Scientist: Which surface of the target does the binder cover?

Colleague: A patch of strands and adjoining loops on a fibronectin type-III domain-containing protein from Strongyloidea. The structures, and whether each edit strengthens, weakens or maintains binding, are computed rather than measured.

Scientist: The target sequence is: MMHSGIGRNPYLPALARVEANPIQKVDVIYSHEVNSVRLQWILEPHIRTDQIAGYDVYVSDDKDRPDSQWRLVRLSNREAALALDNLQSSTEYFVRVNIRNKDGSVIRAPSIYRFKTIDWRHTSRNHVNPFE

The 71-residue minibinder starts as: MEIEDLKKAVAEYKKGNNTLTIYKYYDEKKGEILYLAVFEDSDENFRIAYEFRAEDYEESVEELKEELEEQ

Structure prediction before any mutation:
Amino acid sequence: MMHSGIGRNPYLPALARVEANPIQKVDVIYSHEVNSVRLQWILEPHIRTDQIAGYDVYVSDDKDRPDSQWRLVRLSNREAALALDNLQSSTEYFVRVNIRNKDGSVIRAPSIYRFKTIDWRHTSRNHVNPFE
Amino acid sequence: MEIEDLKKAVAEYKKGNNTLTIYKYYDEKKGEILYLAVFEDSDENFRIAYEFRAEDYEESVEELKEELEEQ
Repeated sequence: MMHSGIGRNPYLPALARVEANPIQKVDVIYSHEVNSVRLQWILEPHIRTDQIAGYDVYVSDDKDRPDSQWRLVRLSNREAALALDNLQSSTEYFVRVNIRNKDGSVIRAPSIYRFKTIDWRHTSRNHVNPFE
Repeated sequence: MEIEDLKKAVAEYKKGNNTLTIYKYYDEKKGEILYLAVFEDSDENFRIAYEFRAEDYEESVEELKEELEEQ
């Protein structure tokens, strides 16, 4: 399981590699019935929420895809959560969250979060017993 | 729902740095008892949770234990 290593540029100066992740915690809640997920996050206490214009959430099934080719979901500052539906079953997804500030600056979170979709009711490895 | 609100852990499984904890709770919106299986990596501030119904308990737990072993 790999999380944040891909997003770091190894040629940056050592001090520039100090992790300054603005996101304290990410929860991913997956519902297999509709093959959807809810992402939600909490910011580090020092992040000024009154300065936030919104969030840019990038989603991909390929961690190495160029950034411009990730699916982009733009959220308002009223939401620190995102629901994704119509996902492919048995697929690993990668997520990045950027903070868009009102002054136009962008805080890029250094972490790449991952989750895998599972369709338990319809998988070939389902151990369904005919006794419902 | 907030994962921090969960109080009734009914099972726990560990492999390496990963922990799978299964919580039982009542979902007032749906009017039923549900389970939330929470994967945690001790090295990350990241959790992934799988919600499932009581009738799916054994199937869901078996699949998630297999996922835990693949870590």

What do the binder edits E2→S, in a loop, and E63→D, in the helix, do?

Colleague: The starting design cannot be placed reliably, so neither glutamate has known partners. Predicted binding is about the same, and the mutant's placement is equally uncertain. Neither edit is kept.

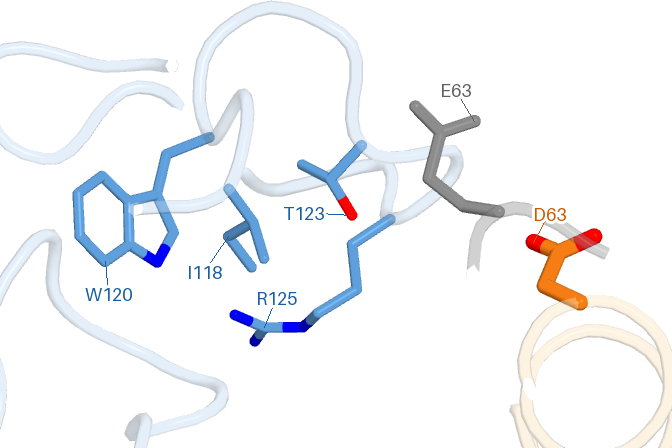
E63→D, with the old side chain gray, the new one orange, and target I118, W120, T123 and R125 blue. The close-ups each come from a single predicted structure, whose polar contacts are dashed; a bond that most other predictions lack is treated as absent in the text.

Scientist: And D56→Y, in the helix?

Colleague: The aspartate's partners are likewise unknown. The edit is predicted to be harmless, but settles no binding mode and is dropped.

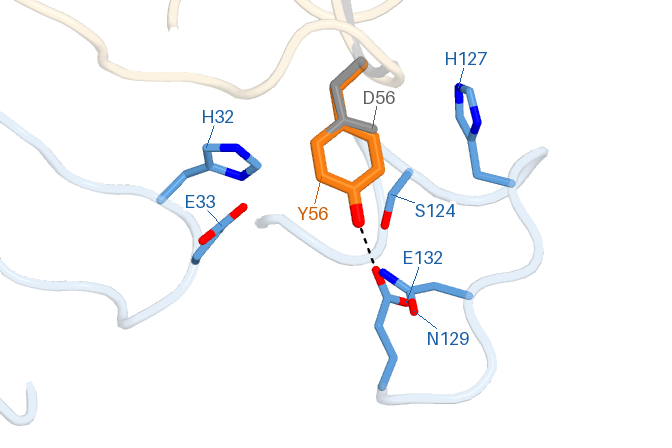
D56→Y, with the old binder laid onto the new pose, and target H32, E33, S124, H127, N129 and E132.

Scientist: What about M1→L, at the binder's tip?

Colleague: Methionine has no assignable contacts. Predicted affinity rises, and this becomes the parent sequence. A definite pose emerges, though leucine only grazes target I29 and Q40, hardly explaining the gain.

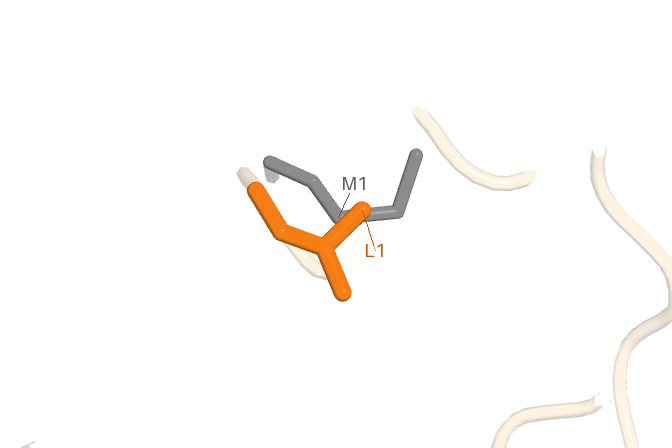
M1→L, with no target residue close enough to draw.

Scientist: E40→R, in the third strand?

Colleague: The glutamate forms a salt bridge with target K25. Predicted binding barely changes, so E40 stays. Arginine finds no steady partner and the binder shifts, trading contacts at target K25, Y30 and H32 for others at K116 and W120, which may compensate.

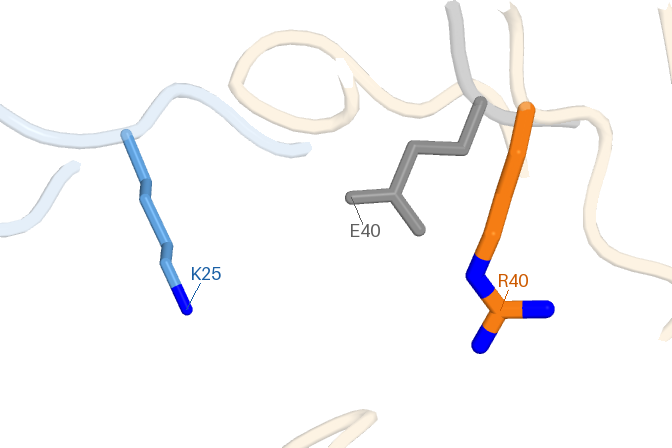
E40→R beside target K25.

Scientist: Suppose the opening loop takes L1→T and I3→K?

Colleague: L1 brushes target I29 and Q40, while I3 rests against target D27. The pair is expected to hurt and is dropped. The pose becomes uncertain, perhaps because the loop loses hydrophobic character.

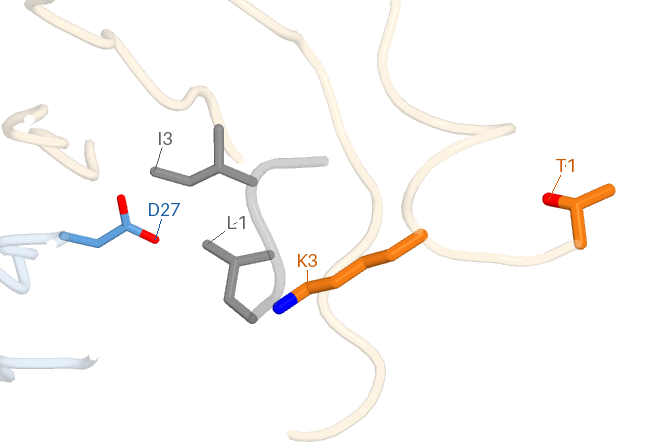
L1→T and I3→K, laid onto the earlier pose, with target D27.

Scientist: How about L36→I with I48→Y?

Colleague: L36, in the third strand, has no steady partner; I48, in the fourth, lies against target Y30 and F115. Predicted binding is far weaker, and the parent sequence stands. No reliable pose remains to suggest which edit is responsible.

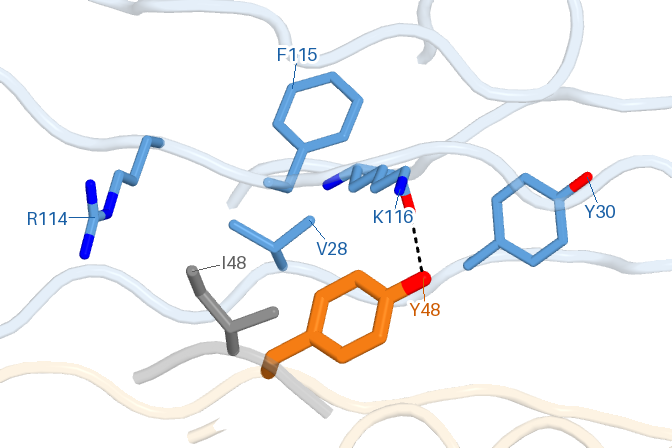
I48→Y with target V28, Y30, R114, F115 and K116.

Scientist: And L1→P with A49→S?

Colleague: L1 skims target I29 and Q40. A49, in the fourth strand, touches target I29 and makes backbone hydrogen bonds with V28 and Y30, as neighboring strands do in a sheet. Predicted affinity falls, so neither is kept. Placement is uncertain; proline may constrain the tip, or serine may suit the nonpolar I29 poorly.

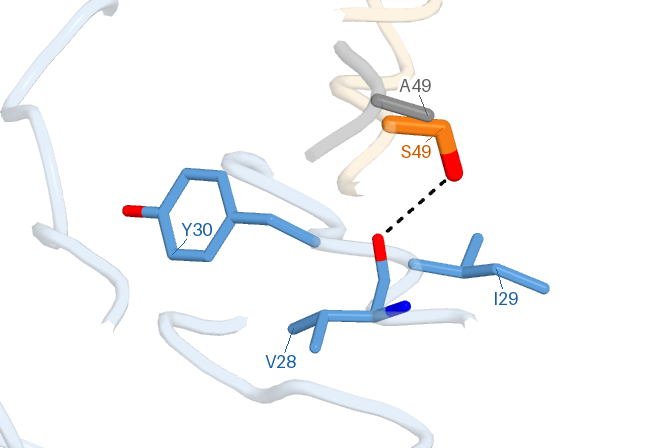
A49→S with target V28, I29 and Y30.

Scientist: What happens with F46→M and H50 in place of tyrosine, Y50→H, both in the fourth strand?

Colleague: F46 lies against target V26, V28, Y113, R114 and F115, and Y50 against target Y30 and I118. Predicted binding is far stronger, making this the parent sequence. Methionine keeps target V26, V28 and Y113, while histidine keeps Y30 and hydrogen-bonds to H32. Binder E51 gains backbone pairing with target H32, and binder R53 meets target E33. The slimmer side chains may let the strands pair further, though neither edit can be credited alone.

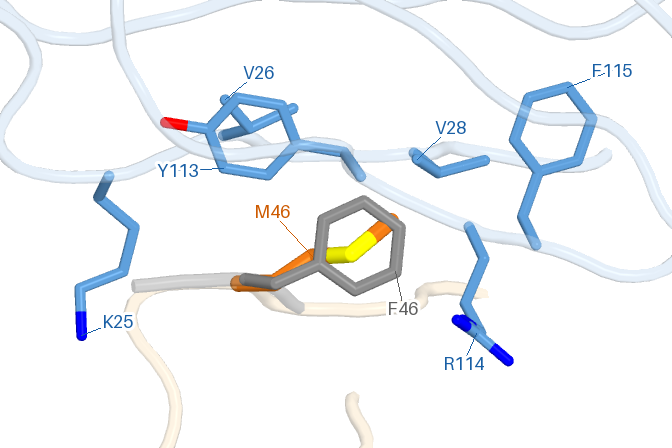
F46→M with target K25, V26, V28, Y113, R114 and F115.

Scientist: E51→L, further along that strand?

Colleague: Its backbone pairs with target Y30 and H32. The edit is predicted to be very damaging here and is dropped. The binder sits differently, with leucine against target I118, W120 and F131 and its backbone paired with D119 and R121. Possibly the added hydrophobic group favors a competing site in this sequence.

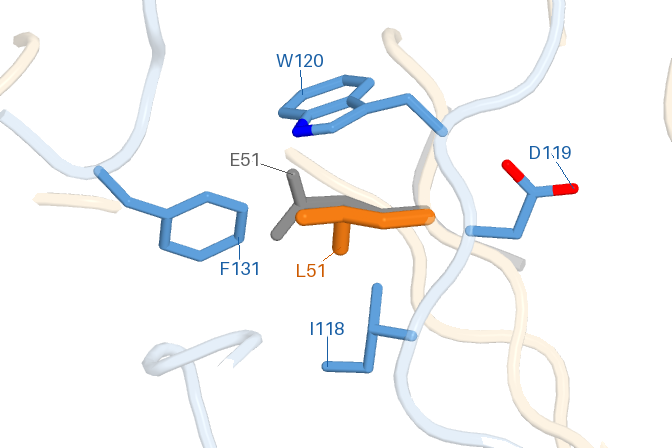
E51→L, with the old binder laid onto the new pose, and target I118, D119, W120 and F131.

Scientist: What about M46→Y with H50→Y?

Colleague: M46 touches target V26, V28 and Y113; H50 touches target Y30 and bonds to H32. Predicted affinity falls sharply, so both original residues stay. Y46 adds a hydrogen bond to the backbone of target R114, but Y50 loses the H32 bond, and binder E40 loses its salt bridge. The bulkier rings may disturb the fit.

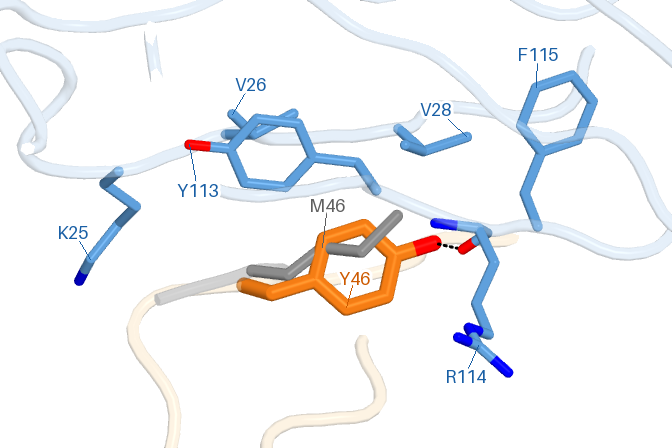
M46→Y with target K25, V26, V28, Y113, R114 and F115.

Scientist: And I48→G alone?

Colleague: Isoleucine nestles against target V28 and Y30. This is expected to hurt badly and is not kept. Glycine scarcely reaches V28, and binder E51 loses its pairing with target H32. Removing the side chain probably uncovers the hydrophobic patch and loosens the strand.

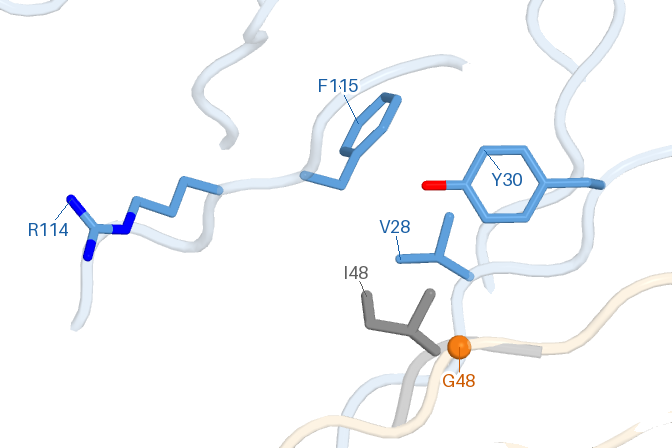
I48→G with target V28, Y30, R114 and F115.

Scientist: L1→M together with S60→G?

Colleague: L1's backbone hydrogen-bonds to target Q40; S60, in the helix, has no lasting contact. Predicted binding is weaker, leaving the parent sequence in place. Methionine merely grazes target R38 and Q40, and glycine gains no partner. The lost bond or a less stable helix could be responsible.

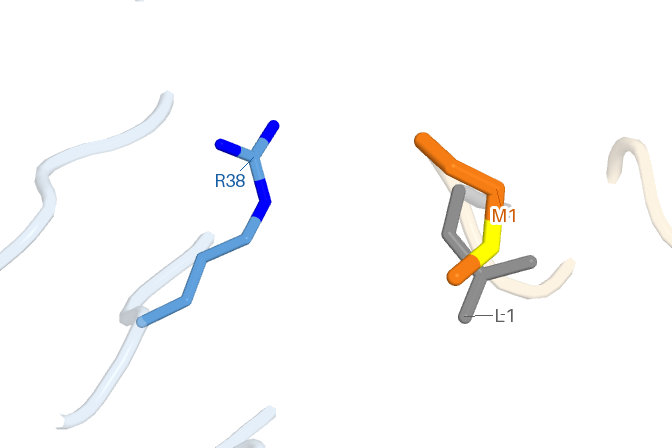
L1→M beside target R38.

Scientist: How do R47→L and E51→L fare?

Colleague: R47, in the fourth strand, lies against target K25 and D27, forms a salt bridge with D27, and pairs its backbone with V26 and V28. E51 pairs with target Y30 and H32. The combination is predicted to be very harmful and is dropped. Backbone pairing survives and L51 reaches target P130 and F131, but the salt bridges to target D27 and K25 both vanish. The added hydrophobic contact apparently cannot replace them.

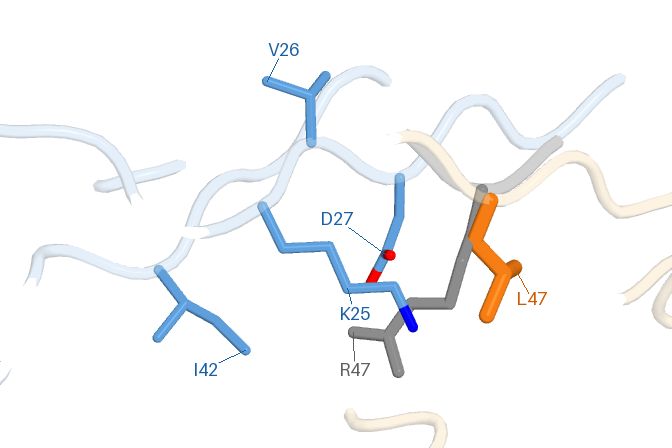
R47→L with target K25, V26, D27 and I42.

Scientist: E2→N, in the opening loop?

Colleague: E2 only brushes target Q40. The edit is predicted to be tolerated, without being adopted. Asparagine is just as peripheral, and a new contact between binder E4 and target I42 brings no evident benefit.

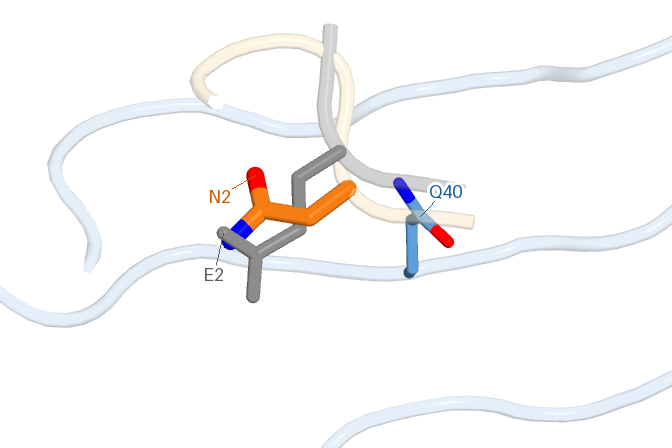
E2→N beside target Q40.

Scientist: What about I48→F with S60→R?

Colleague: I48 touches target V28 and Y30, while S60 lacks a steady partner. The pair is predicted to be advantageous and enters the parent sequence. Phenylalanine holds those contacts and adds target F115; arginine rests on target H32 and hydrogen-bonds to it. Binder E44's backbone also bonds to target K25. Fuller aromatic packing, a new anchor from the helix, or both may explain it.

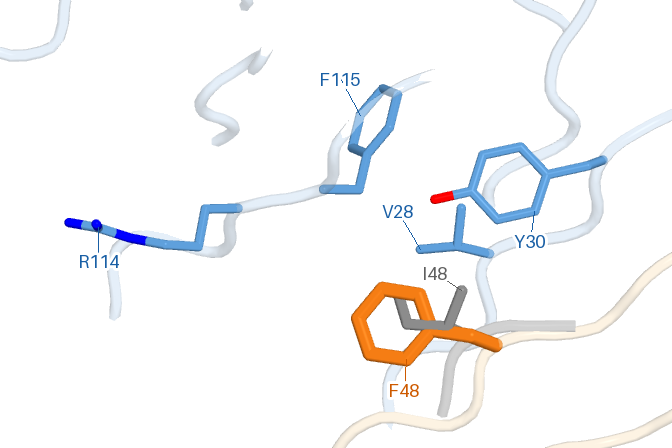
I48→F with target V28, Y30, R114 and F115.

Scientist: And E51→L on this parent sequence?

Colleague: E51 still pairs with target Y30 and H32. Predicted affinity is essentially unchanged, and glutamate stays. Leucine preserves the pairing and touches target P130. Perhaps F48 and R60 now hold the pose well enough to resist rearrangement, so an edit's effect depends on its background.

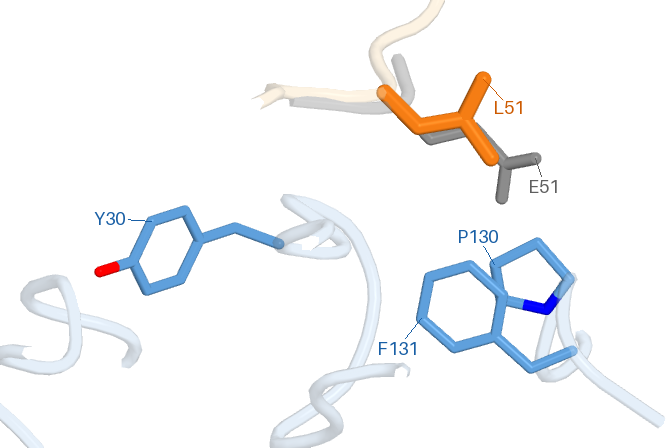
E51→L with target Y30, P130 and F131.

Scientist: E62→K, in the helix?

Colleague: E62 makes no consistent target contact. Predicted binding holds level, and the edit is left out. Lysine finds no partner either, so charge probably matters little here.

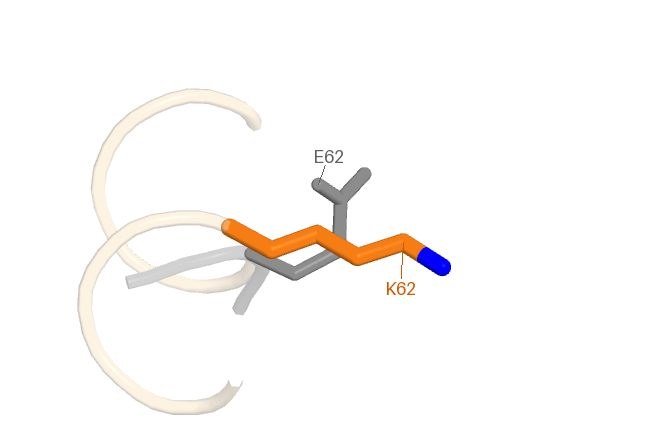
E62→K, with no target residue near enough to show.

Scientist: What do M46→Y and H50→Y do in this background?

Colleague: M46 touches target V26 and Y113; H50 touches target Y30 and H32, hydrogen-bonding to the latter. Predicted binding is much weaker, so neither is kept. Y46 bonds to the backbone of target R114 but leaves V26, and both Y50 and binder R60 lack contact with target H32. Losing that grip plausibly contributes.

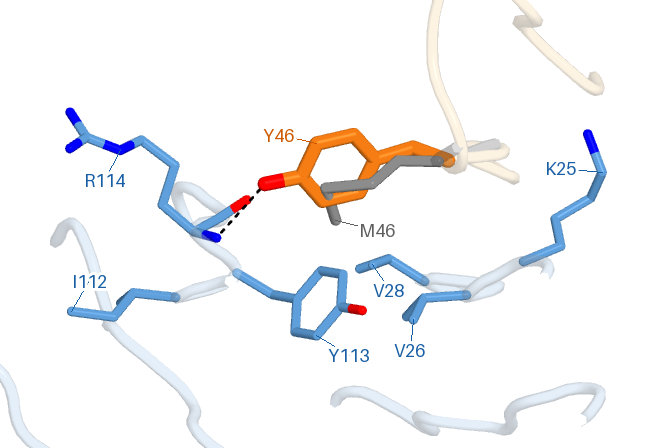
M46→Y with target K25, V26, V28, I112, Y113 and R114.

Scientist: And A49→V with E51→N?

Colleague: A49 touches target I29 and pairs with V28 and Y30; E51 pairs with target Y30 and H32. Predicted affinity falls steeply, and the mutant is dropped. No dependable pose remains. Valine may crowd the paired strands, or asparagine may favor the strand shape less.

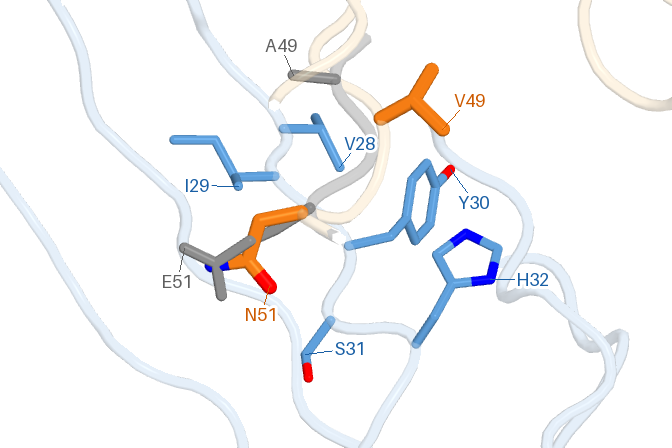
A49→V and E51→N, laid onto the earlier pose, with target V28, I29, Y30, S31 and H32.

Scientist: Which design comes out best overall?

Colleague: The one carrying M1→L, F46→M, I48→F, Y50→H and S60→R, with far stronger predicted binding than the start and a confidently modelled interface: LEIEDLKKAVAEYKKGNNTLTIYKYYDEKKGEILYLAVFEDSDENMRFAHEFRAEDYEERVEELKEELEEQ

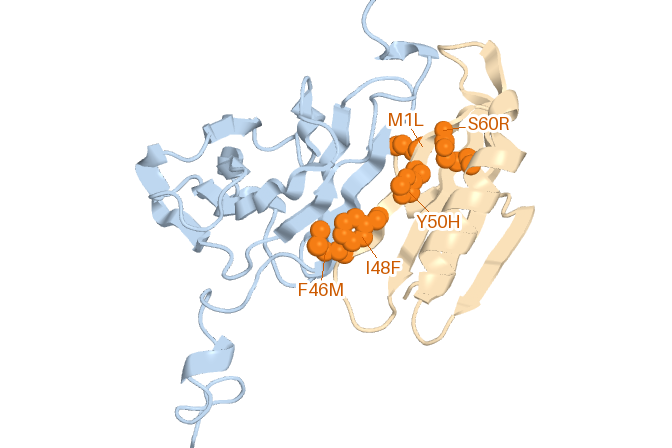
The final complex, with the target pale blue, the binder pale orange, and side chains that differ from the start as orange spheres.

Scientist: So what does this target want from a binder?

Colleague: The predictions favor backbone pairing from binder positions 45, 47, 49 and 51 to target V26, V28, Y30 and H32. Along that strand, they favor flexible methionine at 46 against target V26 and Y113, a large hydrophobic side chain at 48 against V28, Y30 and F115, and small alanine at 49 beside I29. Histidine at 50 and arginine at 60 hydrogen-bond to target H32, arginine at 47 complements target D27, and leucine is preferred at the tip.

They disfavor glycine at 48 and tyrosines together at 46 and 50, and tolerate leucine at 51 only alongside F48 and R60. Tyrosine at 48 and replacements of R47 or A49 also look risky, though, like most of these preferences, that rests on paired edits.